Researcher: The target is phosphopantetheine adenylyltransferase from Sphingobacteriales: MKIALFPGSFDPITKAHVDILERSMSLFDKIYIGIGINGNKKPHLEPETRLEMIKAVFGKDPKIEVLTYEGLTIEFCKQLKAKYMIRGIRTVSDFEYEKAISQMNHALEPEIESIFILSKPGYSSISSTIVRDILRHGGKVEKFVPPAAMPFLKVNS

The starting design is a 64-residue minibinder: RRRVWVSILEESPELIMVEQDVLFPDGEEITILRIFPKTSSLDEILRRTRRLLGQDAIVEVIPN

Backbone model:
Amino acid sequence: MKIALFPGSFDPITKAHVDILERSMSLFDKIYIGIGINGNKKPHLEPETRLEMIKAVFGKDPKIEVLTYEGLTIEFCKQLKAKYMIRGIRTVSDFEYEKAISQMNHALEPEIESIFILSKPGYSSISSTIVRDILRHGGKVEKFVPPAAMPFLKVNS
Amino acid sequence: RRRVWVSILEESPELIMVEQDVLFPDGEEITILRIFPKTSSLDEILRRTRRLLGQDAIVEVIPN
């Protein structure tokens, strides 16, 4: 049984995240979407809001389970008995940072492998950071987030 | 059956970076990058390719 963890802040989830997840569904039997809680940063959306938002996007898919976690992502991956970790990348050249993280995770848990999925060209400019910036300035974000996420985003415009 | 083209993109003192271009039977395509320890043989890379992508996958290694 091939089990994967797709970790991220998802603050908010974007169409780029959805693209990676939808393409990952053909690779794995089960995918956990792990919402990482970082106590050192103030989030745009509270963890419970992010959880409900992502469930609204994927809640009917039997392969998908959405969870929050704290601490090291590699330890959470181990607790889930997931041998794979999904990472999205924009281009091969953007990969240098991800290489360093992958080496550290491999040293900690050699049986857990990161699988890097290259974004479609149309999604490479979409990020949660850009979405949050647009929202702070009162802009519209429908082009960048899945429709089911929109009701969760209307507070800070 | 999935078809997989495997390219070794980079070898460093610490790792081997591999690109896998995957074509699914329904026509869906994805590009995957994977990292293996420097000590990994091609046979090990291909075995792990089939473990992820299917034991019956049609696998081609692309030179360079």

What is the site like?

Modeller: Binder strand 3 pairs with the target's backbone at F116 and L118. Around it, the target offers hydrophobic side chains, including F28, I89, F95 and I115, and charged ones, including K2, K99 and E113. All structures and binding outcomes here are computed predictions, not measurements.

Researcher: Call the best design so far the template. Binder E29, on strand 3, only grazes target R23. Is E29L better, worse or a tie?

Modeller: A predicted tie, so the template stays. The leucine finds no lasting partner, which may explain the result, although contacts shift elsewhere.

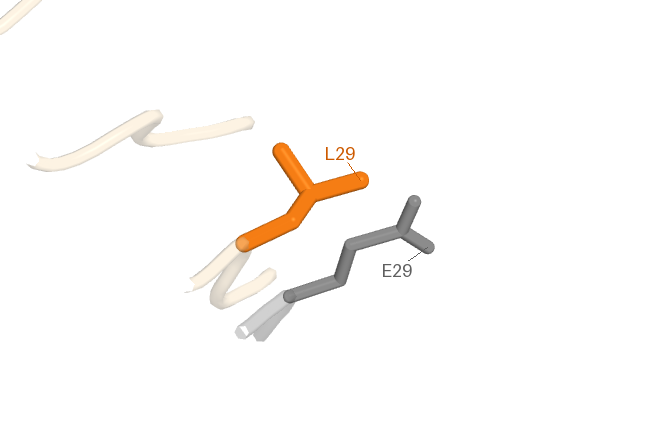
E29L, with the old side chain gray and the new one orange; target residues, blue in other close-ups, are too distant to draw. In every panel, a dashed line is a polar contact in that particular model; the text counts only contacts that most of the models share.

Researcher: Next door, I30 rests against target R23. Does I30M bind more tightly or more loosely than the template?

Modeller: More tightly, by prediction, and it becomes the template. Methionine keeps R23 and adds target L27 and I117, so its longer, flexible chain probably fills this hydrophobic patch better. Elsewhere, binder P37 meets target H106, and binder R48 and R51 gain contacts with target E113.

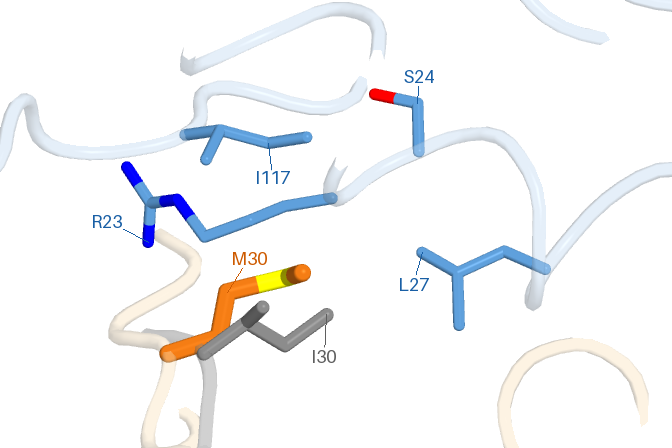
I30M with target R23, S24, L27 and I117.

Researcher: Where does M30D land, replacing that methionine against target R23, L27 and I117?

Modeller: Far below the template in predicted binding, with no reliable placement of the binder. A short, charged side chain is probably costly to bury there.

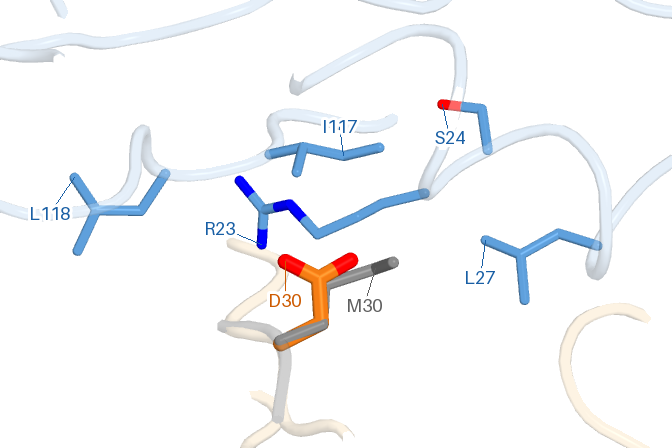
M30D laid onto the earlier pose, with target R23, S24, L27, I117 and L118.

Researcher: R34, on strand 3, forms a salt bridge with target E113 and leans on target I115. What is R34L likely to do to binding?

Modeller: Likely diminish it greatly. Leucine still touches I115 but loses the salt bridge, which suggests that the charge pair matters.

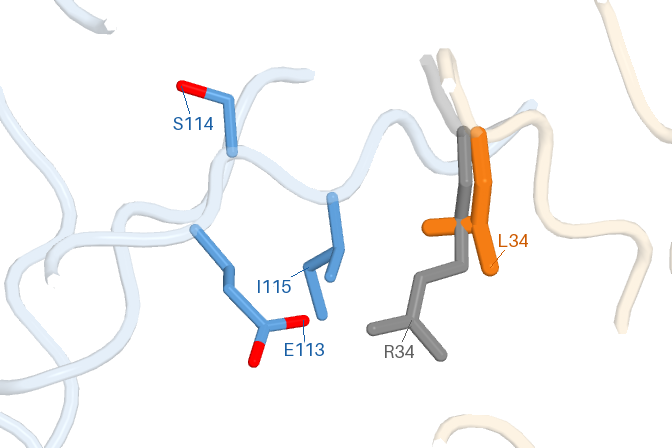
R34L with target E113, S114 and I115.

Researcher: L52, on helix 1, nestles against target F28, Y84 and I115, with a backbone hydrogen bond to target K2. Does L52W gain or lose affinity?

Modeller: It is predicted to lose a great deal, and the binding mode becomes uncertain. Tryptophan is probably too large for the space leucine occupies.

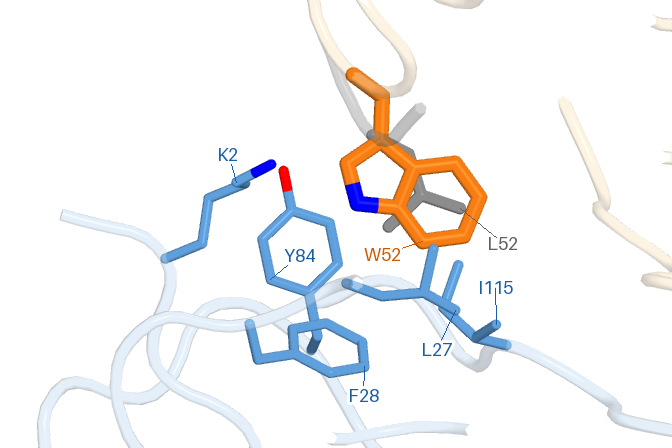
L52W with target K2, L27, F28, Y84 and I115.

Researcher: L15, on strand 2, lies against target Q103. Say whether L15K raises binding.

Modeller: It doesn't; predicted binding falls sharply, and no dependable complex emerges. Lysine may sacrifice nonpolar packing while bringing positive charge near target K99.

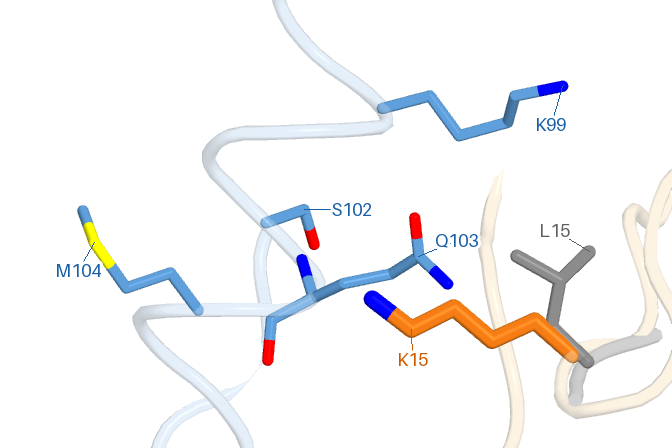
L15K laid onto the earlier pose, with target K99, S102, Q103 and M104.

Researcher: E28, on strand 3, makes a salt bridge with target K120. Is E28R better, worse or a tie?

Modeller: Worse, as modelled. Arginine only brushes target S26, and replacing an attractive pair with like charges probably explains the loss.

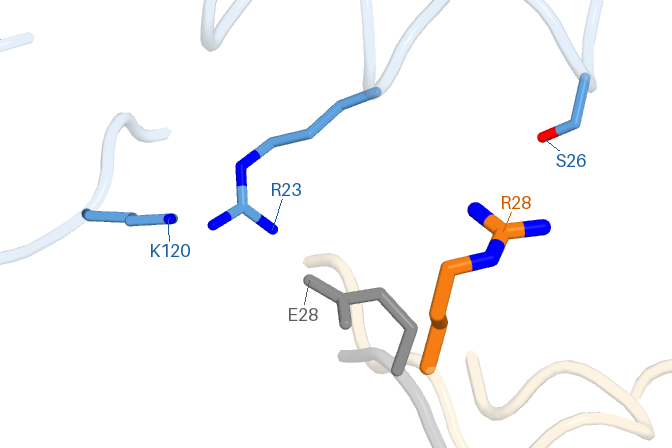
E28R with target R23, S26 and K120.

Researcher: I32, also on strand 3, lightly touches target L27, I115, F116 and I117. Does I32F bind more tightly or more loosely?

Modeller: Far more loosely, by prediction, with no trustworthy pose. Those light contacts may not leave room for a rigid ring, which could push the paired strands apart.

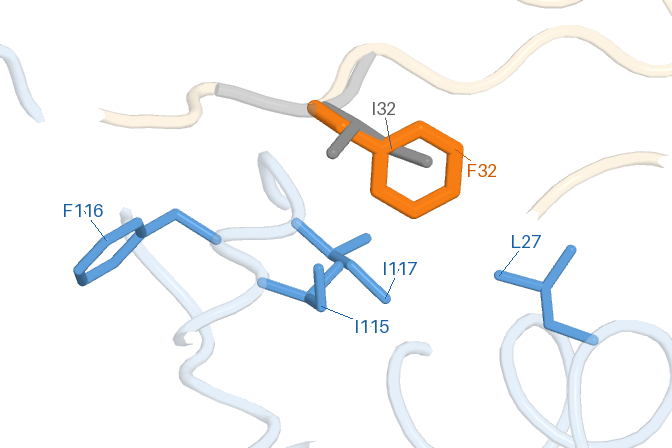
I32F laid onto the earlier pose, with target L27, I115, F116 and I117.

Researcher: Its neighbour T31 sits against target L118, and their backbones hydrogen-bond. Where does T31Y land?

Modeller: Below the template in the predictions. Tyrosine keeps both contacts, but binder E28 loses its bridge to target K120, and binder R48 its packing against target E113. The ring may nudge the binder out of position.

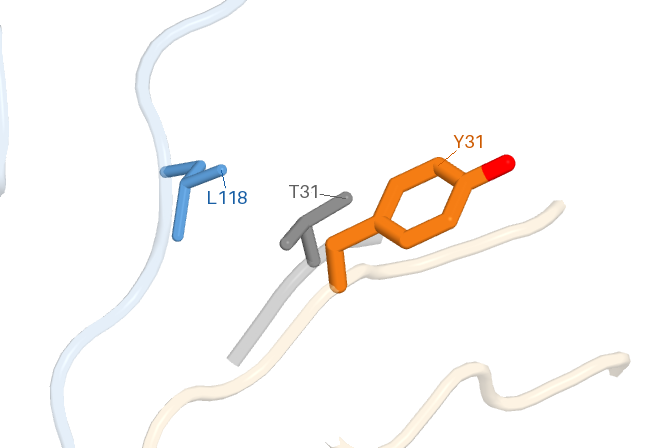
T31Y with target L118.

Researcher: What is T31L likely to do, replacing the same threonine against target L118?

Modeller: Predicted binding drops steeply, and the binder cannot be placed with confidence. Threonine branches at its beta carbon, which favors strand geometry; leucine doesn't, and may support the pairing less well.

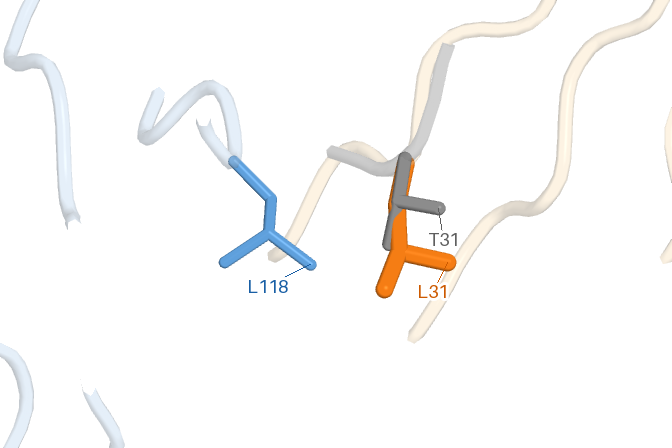
T31L laid onto the earlier pose, with target L118.

Researcher: Back to E28, the partner of target K120. Does E28H gain or lose affinity?

Modeller: It loses predicted affinity. Histidine merely skims target S26. Binder F24 and I32 pick up target S26 and L27 respectively, but apparently cannot make up for the missing salt bridge.

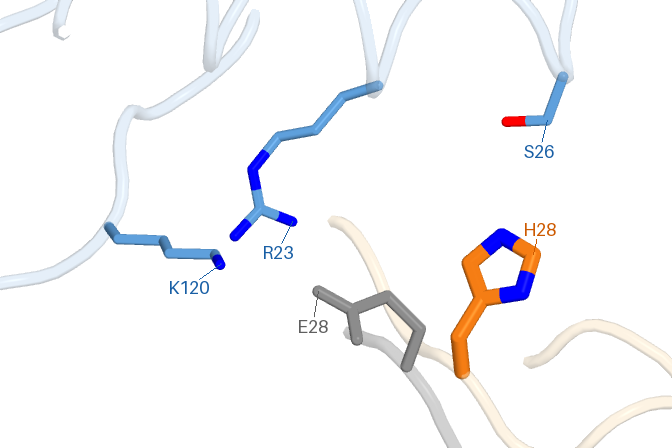
E28H with target R23, S26 and K120.

Researcher: R51, on helix 1, has a salt bridge with target E113 and a backbone hydrogen bond to target K2. Does R51E raise binding?

Modeller: It does in the predictions, and it joins I30M in the template. Glutamate keeps the K2 bond and bridges to target K83 instead, while binder R48 loses its packing against E113. With binder R34 and R48 already pairing with E113, an acid here may balance the local charge better.

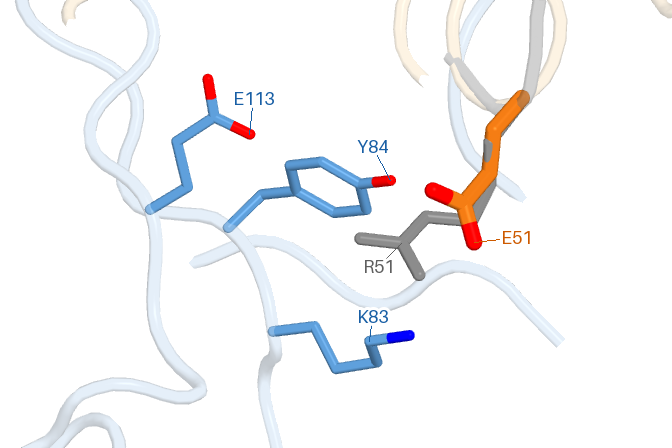
R51E with target K83, Y84 and E113.

Researcher: In this template, T31 still pairs with and lies against target L118. Is T31W better, worse or a tie?

Modeller: Computed to be worse. Both L118 contacts survive, but binder L33 loses target I89. Like tyrosine and leucine, tryptophan is larger than threonine and lacks beta branching, which may suit this strand poorly.

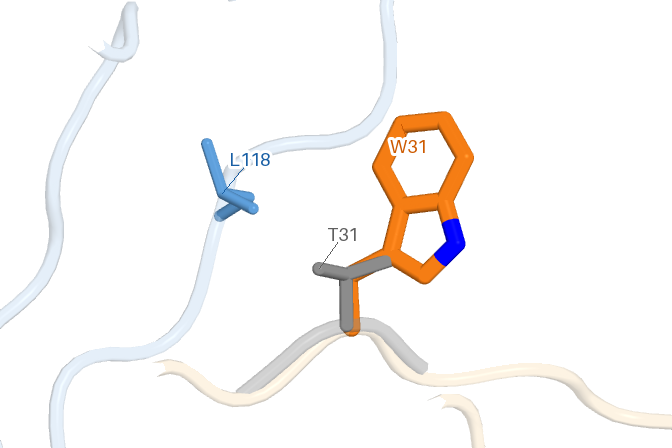
T31W with target L118.

Researcher: E29 has only that glancing contact with target R23. Does E29Y bind more tightly or more loosely?

Modeller: More loosely, as modelled, despite a new backbone hydrogen bond to R23. The contacts don't explain why tyrosine hurts where leucine is tolerated.

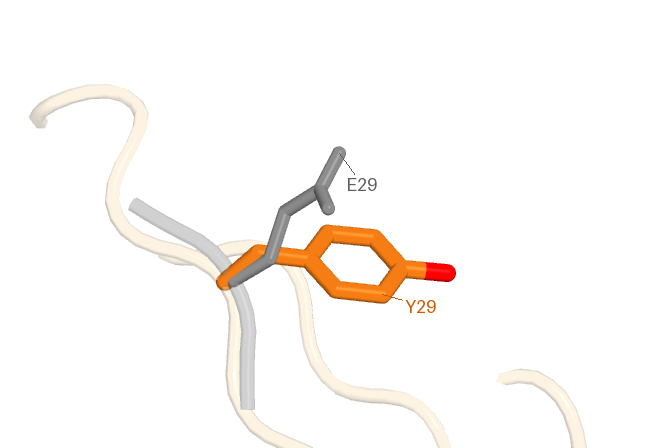
E29Y, with no target residue close enough to draw.

Researcher: L9, on strand 1, just reaches target V92. Where does L9W land?

Modeller: On par in predicted binding, so the template keeps leucine. Tryptophan has no stable target contact, and the salt bridge to target K99 passes from binder E10 to E11, which also nears the like-charged target E96. Position 9 seems peripheral.

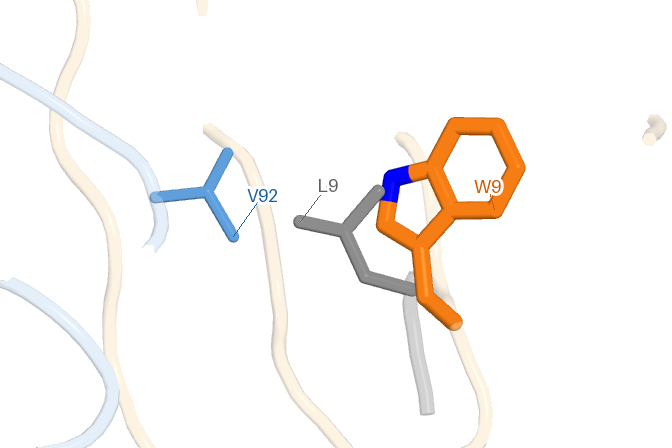
L9W with target V92.

Researcher: E19, on strand 2, has no persistent contact with the target. What is E19R likely to do to binding?

Modeller: It is expected to enhance it, and the mutation enters the template. Arginine has no regular partner either, so direct contacts don't explain the gain. Longer-range electrostatics or an effect on the binder's fold are possibilities.

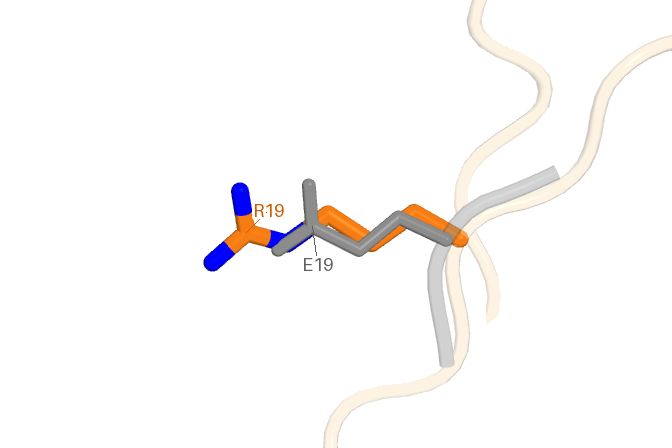
E19R, with no target residue close enough to draw.

Researcher: Which design ranks best overall?

Modeller: The one carrying E19R, I30M and R51E: RRRVWVSILEESPELIMVRQDVLFPDGEEMTILRIFPKTSSLDEILRRTRELLGQDAIVEVIPN

Its predicted binding is far better than the starting design's, and its interface is modelled with confidence. Binder E51 retains its bond to target K2, but the bridge to target K83 is absent here, so that pairing is uncertain.

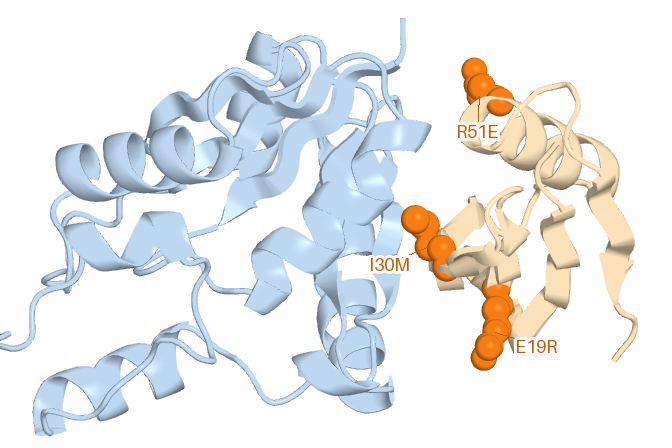
The final complex, with the target pale blue, the binder pale orange, and the E19R, I30M and R51E side chains as orange spheres.

Researcher: What does this target want from a binder?

Modeller: The predictions favor a strand paired with target F116 and L118 through binder L33 and a compact T31. Around it, they favor hydrophobic side chains that fit: M30 against target L27 and I117, L52 against target F28, Y84 and I115, and L15 against target Q103. Binder M17, L33 and I35 cover target F95, though no mutation tests them.

They also favor an acid at binder position 28 for target K120, arginine at 34 for target E113, and, for less clear reasons, glutamate at 51 and arginine at 19. They argue against breaking those two salt bridges, putting aspartate at 30 or lysine at 15, enlarging T31, or adding aromatic bulk at 29, 32 or 52.